The target was HPr from Eubacteriales, the small phosphocarrier protein of the bacterial phosphotransferase system. Its sequence: MERKVTIVNASGLHARPAGMFVKKASEFKSSVEIEFNGKKINAKSIMGVMSLGLAKGNEIKIIANGEDAQSALDALVALVESGFGE

The site spanned two helical stretches, one running from R16 to S26 and the other carrying I46, M47, M50 and S51. Beside them lay the loop residues A15, K44 and S45, and N42 on a strand.

The binder was a nanobody, numbered here sequentially along the chain. It started as: QVQLQESGGGLVQAGGSLRLSCAASGNTFGIFEMGWYRQAPGKEREFVASILWFGSTDYADSVKGRFTISRDNAKNTVYLQMNSLKPEDTAVYYCAVIRYGPVDPNELNLYWGQGTQVTVSS

This is the structural model for those sequences.
């Protein structure tokens, strides 16, 4: 199960936004990955998420598998679209 | 507030092995993730591997199957076992630690070690 979303906040997924994303992803039992530019990484790893170098305007794919995958995607897409409070 | 001490780097021939260690000291409560980055001359620092508190691991594609990350939570120490080393693995390897912020738990504090040189000769 997967959803595409575009990064809208100025700092992208660095530091505080990456932490917020990873903590939200970790609330779900499903596996969660981010795919960008042919790389897939564990969305529950802050070092992995930061390694993608995601910035404003980048489109990513969020991939979730498990019993709560739909809820995980809904929450994470909403968080990204909210701009992480920036 | 977190100090990191790396060890285990050196010179090794291609196909060889090295084991890196990194011990965290200071205010280590709340460490969320420990891991390794590397930086080759003229290149940007790149992710190598990380391990979460409960042991879930992640690896860069370039090292998958050759490198193994592990941690000893009692010692606040992370290890990187590097096998089947290639000249392309030559870099300064940096230990990194992420700890929850003491005031705002959504704020993460990132700490870096000073780095240890790994040189793989052909």
């Amino acid at each position: 199960m997967e959803r595409k979303v575009t990064i809208v906040n100025a700092s992208g997924l660095h530091a505080r936004p990456a932490g917020m994303f990873v903590k939200k992803a970790s609330e779900f039992k499903s596996s969660v990955e981010i795919e960008f530019n042919g790389k897939k990484i564990n969305a529950k790893s802050i070092m992995g998420v930061m390694s993608l170098g995601l910035a404003k305007g980048n489109e990513i794919k969020i991939i979730a598998n498990g019993e709560d995958a739909q809820s995980a995607l809904d929450a994470l897409v909403a968080l990204v679209e909210s701009g992480f409070g920036e | 507030q977190v100090q990191l001490q790396e060890s285990g780097g050196g010179l090794v021939q291609a196909g060889g092995s090295l084991r890196l260690s990194c011990a965290a000291s200071g205010n280590t409560f709340g460490i969320f993730e420990m891991g390794w980055y590397r930086q080759a001359p003229g290149k940007e620092r790149e992710f190598v591997a990380s391990i979460l508190w409960f042991g879930s691991t992640d690896y860069a594609d370039s090292v998958k199957g050759r490198f193994t990350i592990s941690r000893d939570n009692a010692k606040n120490t992370v290890y990187l076992q590097m096998n089947s080393l290639k000249p392309e693995d030559t870099a300064v390897y940096y230990c990194a630690v992420i700890r929850y912020g003491p005031v705002d738990p959504n704020e993460l504090n990132l700490y870096w070690g000073q780095g240890t040189q790994v040189t793989v000769s052909s």

Every structure and outcome came from computation, and none from experiment. Each round changed the best design so far, which we'll call the parent sequence.

We began in the binder's CDR3 with I98L, where the isoleucine rested against the target's I46 and M47. The variant came out behind in the prediction, and could not be placed reliably on HPr. Leucine is the same size but branches farther from the backbone, so shape probably mattered here.

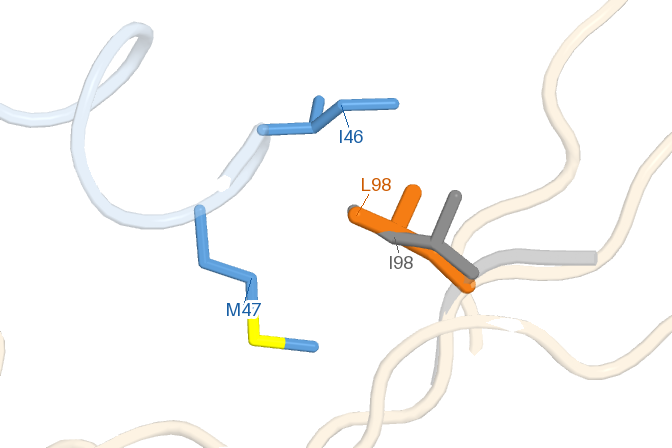
I98L beside the target's I46 and M47, with the old side chain gray, the new one orange and target residues blue. Here and below, any dashes link polar atoms that lie close in one sampled model; the text goes by what most predictions agree on, which may be fewer bonds.

Round two was F32Y in CDR1, at a ring lying against the target's V22 and I46. This came out far ahead in the prediction and became the parent sequence. Tyrosine kept that packing and added hydrogen bonds to HPr's S26 and the backbone of K44, while the binder's Y100 gained a hydrogen bond to the target's G19 backbone. The site seemed to suit a ring with a polar tip, able to cover nonpolar surface and reach the polar groups at its edge.

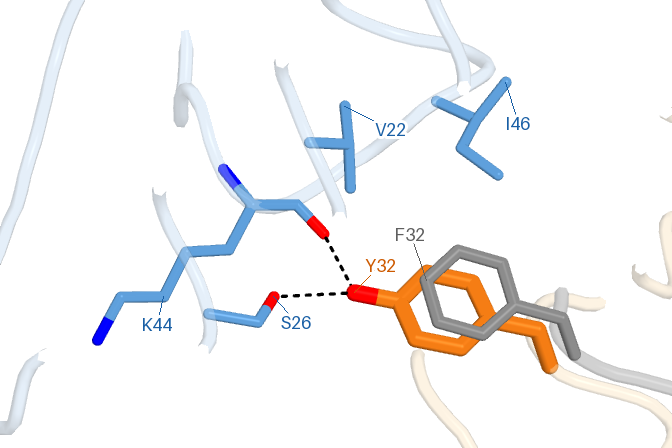
F32Y with the target's V22, S26, K44 and I46.

Next came L108F in CDR3, where leucine touched the target's A15, G19 and I46. The prediction put it ahead, and F108 joined Y32 in the parent sequence. The ring kept those neighbors and also reached A18 and M50. Alanine and glycine leave room on a protein surface, and the larger side chain probably filled it better.

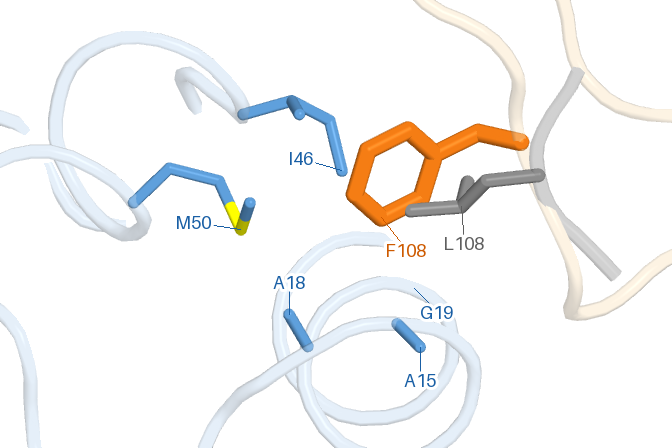
L108F with the target's A15, A18, G19, I46 and M50.

Round four tried Y100W in CDR3. The tyrosine lay against the target's G19 and K23 and hydrogen-bonded to the G19 backbone. The variant came out about level, so tyrosine stayed. Tryptophan spread onto V22 and I46 but gave up the hydrogen bond, and the gain and loss may have canceled.

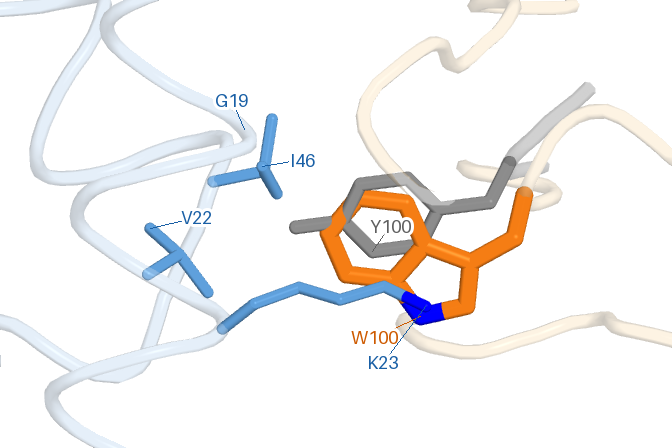
Y100W with the target's G19, V22, K23 and I46.

Round five combined Y100D, E107Y and F108N. On the target, Y100 had met G19 and K23, E107 had leaned on R16, and F108 had covered the patch around I46 and M50. The combination fell far behind in the prediction, with no dependable binding orientation. Trading rings for short polar groups plausibly left nonpolar surface uncovered, though no single mutation could be blamed.

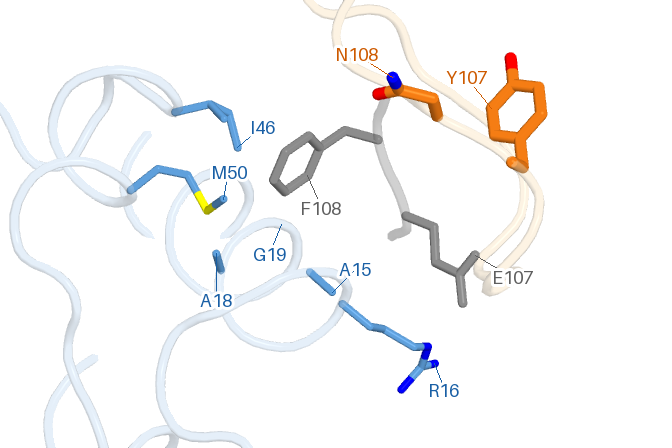
F108N and E107Y, laid onto the parent's pose, with the target's A15, R16, A18, G19, I46 and M50.

Then came G35R, D104G and P105G. The binder's G35 only grazed HPr's M47, D104 formed a salt bridge with R16, and the backbone of P105 hydrogen-bonded to K23. This design came out far behind, and the modelled complex was uncertain. The glycines removed a charge and may have loosened CDR3, while arginine may have been too bulky beside M47.

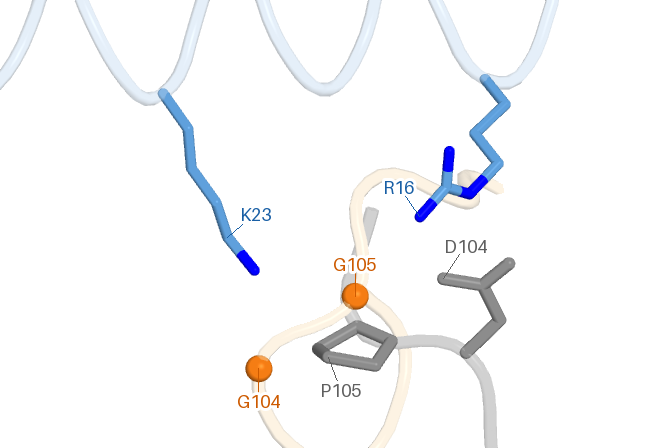
D104G and P105G, laid onto the parent's pose, with the target's R16 and K23.

Round seven was N106D, at a CDR3 asparagine touching the target's R16 and M20. It came out neither ahead nor behind, and the parent sequence stood. The aspartate did form salt bridges with R16 and K23. Exposed charge pairs often give back little more than the cost of shedding water, which could explain the tie.

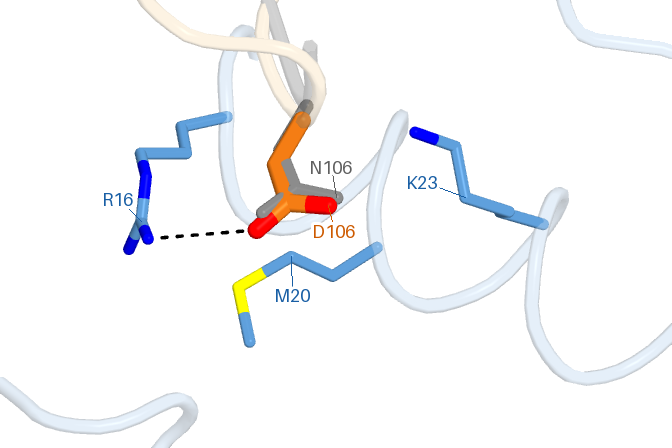
N106D with the target's R16, M20 and K23.

With I98V we returned to the isoleucine on the target's I46 and M47. Valine came out behind in the prediction. It touched the same residues, although the binder's D58 lost a hydrogen bond to N42 and other contacts shifted. Since both a shorter and a differently branched side chain had trailed, this spot appeared to fit isoleucine closely.

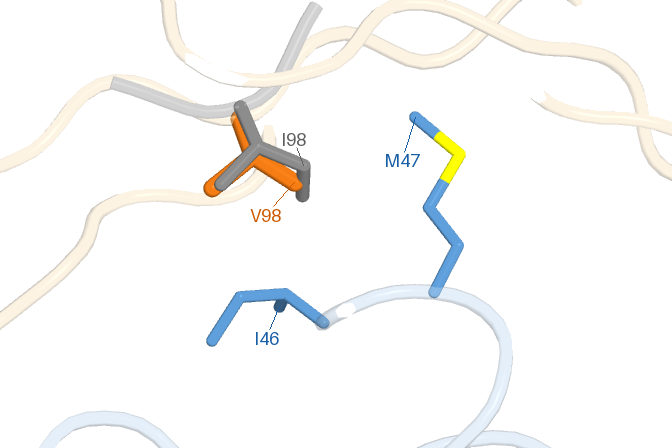
I98V with the target's I46 and M47.

Round nine made Y32F, E33Y and F108L. Y32 had bonded to the target's S26 and K44, and F108 had covered the patch around M50. E33, in CDR1, had hydrogen-bonded to S45 and to the backbone of I46 and M47. The prediction left the variant far behind, without a trustworthy placement. With both earlier gains undone, it was simply the starting design plus E33Y. Since the start had a defined interface, the glutamate looked important, perhaps because a carboxylate suits the free backbone NH groups at the beginning of a helix.

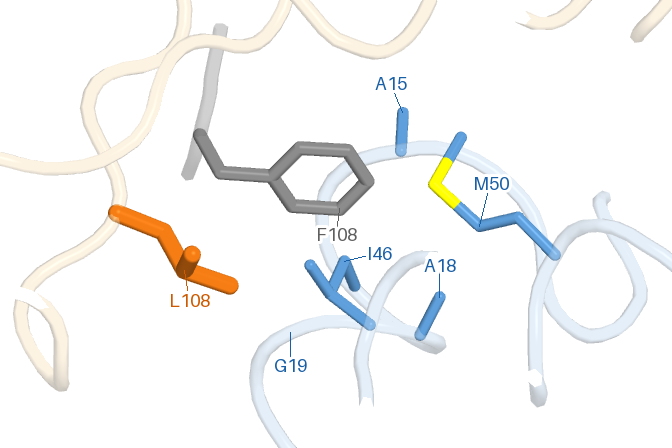
F108L with the target's A15, A18, G19, I46 and M50.

In CDR2, F54M replaced a ring that only brushed the target's S26 and K44. It came out behind, and the methionine made no lasting contact with HPr. So faint an original contact does little to explain the loss.

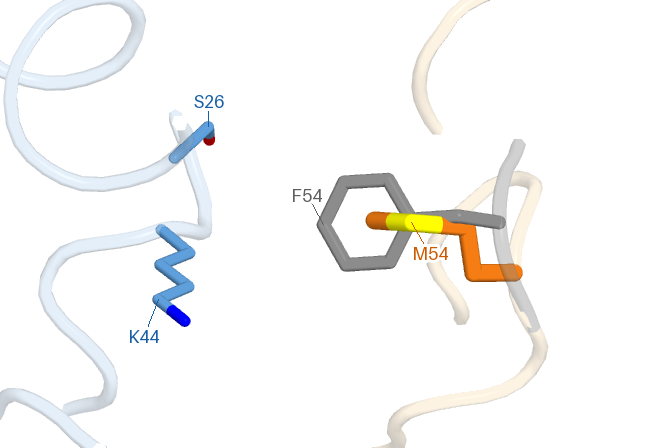
F54M with the target's S26 and K44.

Round eleven brought together Y32E, D58S and D104Y. Y32 had sat on the target's V22 and I46, D58 in CDR2 had hydrogen-bonded to N42, and D104 had paired with R16. Together they came out behind in the prediction. Neither E32 nor Y104 held on to the target, and S58 only skimmed N42 and S45. Lost packing, the lost hydrogen bonds and the lost salt bridge could all have contributed.

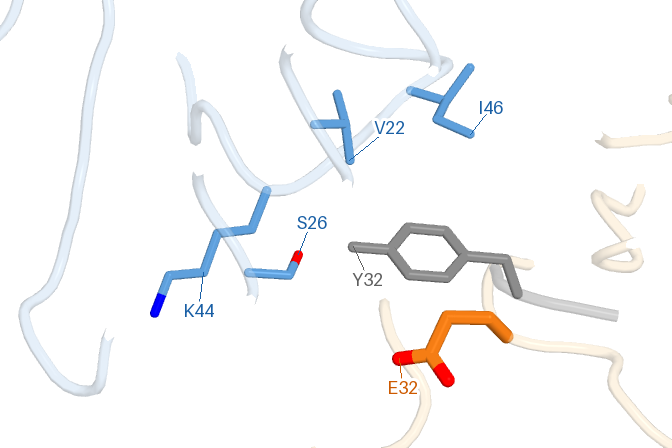
Y32E with the target's V22, S26, K44 and I46.

The next set was Y32F, D104N and N106D, affecting the tyrosine bonded to the target's S26 and K44, the aspartate paired with R16, and the asparagine against R16 and M20. This one landed far behind. F32 scarcely reached K44, N104 had no stable partner, and D106 paired with K23 but not R16. Because N106D alone had been neutral, the missing hydroxyl at 32 and the missing charge at 104 were the likelier causes.

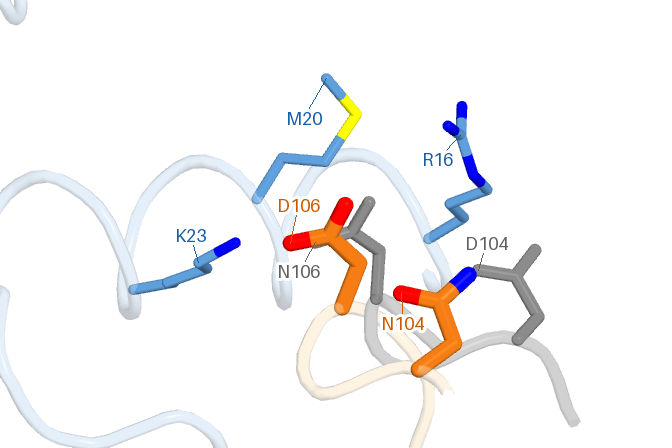
N106D and D104N with the target's R16, M20 and K23.

Round thirteen was G35E, F54L and D58A. G35 had lightly touched the target's M47, F54 had done the same at S26 and K44, and D58 had hydrogen-bonded to N42. The trio came out far behind, and no convincing complex emerged. A charge crowded against M47 was one possible cause, but it could not be separated from the other mutations.

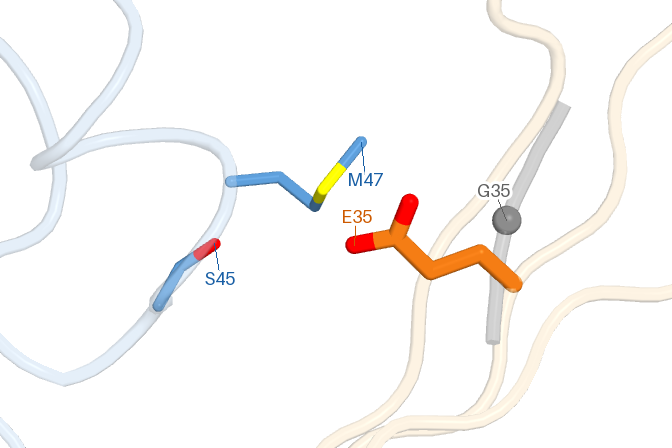
G35E with the target's S45 and M47.

Y100M again replaced the tyrosine on the target's G19 and K23. In the prediction it came out behind. Methionine touched only I46, and the binder's P105 lost its backbone hydrogen bond to K23. As tryptophan had held level here, a broad ring seemed to suit the helix face at G19 better than a flexible chain.

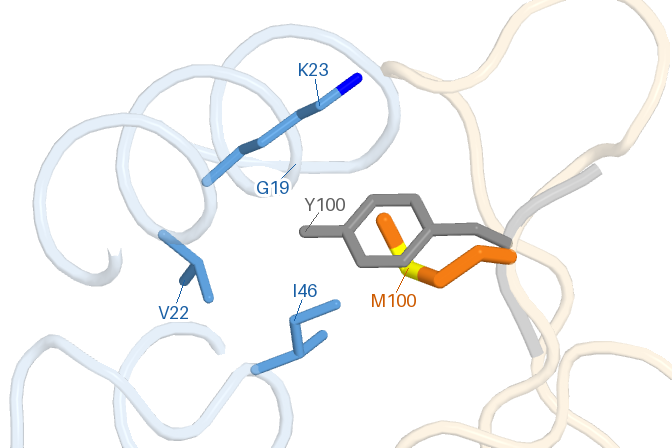
Y100M with the target's G19, V22, K23 and I46.

Round fifteen combined Y32N, L52M and F108E. Y32 and F108 had both packed against the target's I46 and its surroundings, and L52, in CDR2, had rested on K44 and S45. The result came out far behind, with its position on HPr unresolved. Losing both rings was a plausible reason, while the effect of L52M stayed unknown.

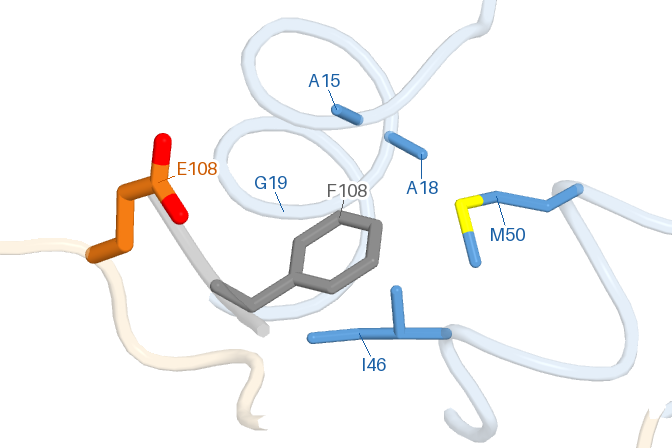
F108E with the target's A15, A18, G19, I46 and M50.

Round sixteen joined L52R, Y100W and N106D. On the target, L52 had touched K44 and S45, Y100 had met G19 and K23, and N106 had lain against R16 and M20. This combination came out ahead in the prediction and became the parent sequence. R52 packed against S45, W100 covered G19, K23 and I46, and D106 formed a salt bridge with R16. The binder's Y37 regained a hydrogen bond to the M47 backbone, while Y32 lost its bond to S26. Y100W and N106D had each been neutral and L52R was never tried alone, so the gain could have come from the arginine or from the combination.

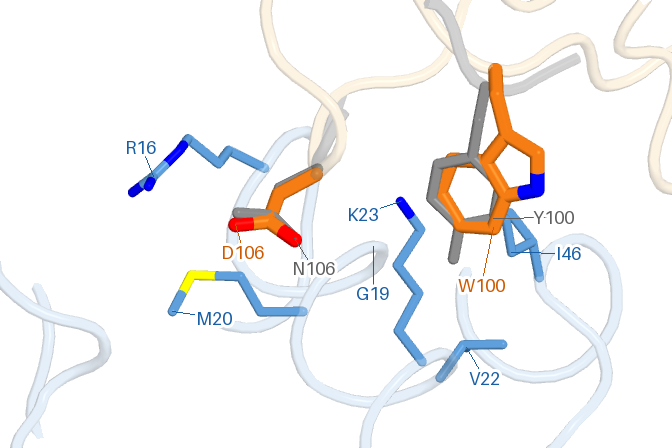
Y100W and N106D with the target's R16, G19, M20, V22, K23 and I46.

That design was the best overall. It carried F32Y, L52R, Y100W, N106D and L108F, and came out far ahead of the start, with a confidently predicted interface. Its sequence: QVQLQESGGGLVQAGGSLRLSCAASGNTFGIYEMGWYRQAPGKEREFVASIRWFGSTDYADSVKGRFTISRDNAKNTVYLQMNSLKPEDTAVYYCAVIRWGPVDPDEFNLYWGQGTQVTVSS

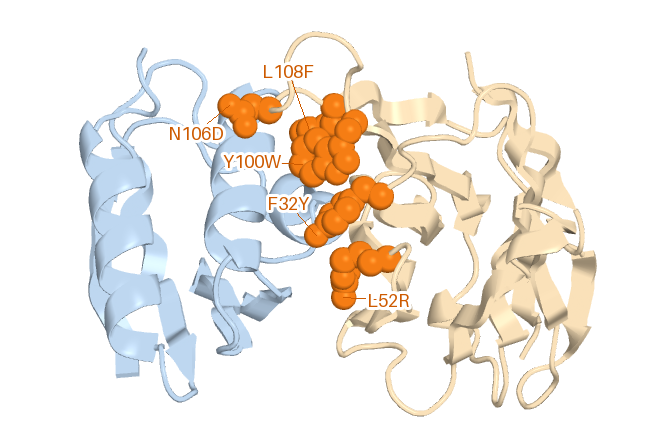
The whole final complex, with the target pale blue, the binder pale orange and the side chains that differ from the start as orange spheres.

So what did this target want? The predictions favored close nonpolar packing around its I46 and M47, with isoleucine at binder position 98 and the framework's Y37 and F47 against the methionine. They favored rings on the neighboring surface: tyrosine at 32, reaching the K44 backbone, phenylalanine at 108 toward M50, and tyrosine or tryptophan at 100 over G19. Phenylalanine was also preferred to methionine at 54.

Around that core, the leading designs kept E33 against the target's S45 and the start of its helix, D58 at N42 and D104 at R16. R52 and D106 belonged to a favored combination, though an extra negative charge at 106 achieved little alone. The predictions argued against reshaping I98, replacing E33 with tyrosine or putting methionine at 100. With less certainty, since these mutations came in groups, they also argued against short polar residues in place of the rings, long charged side chains at 35, and giving up the charge at 104.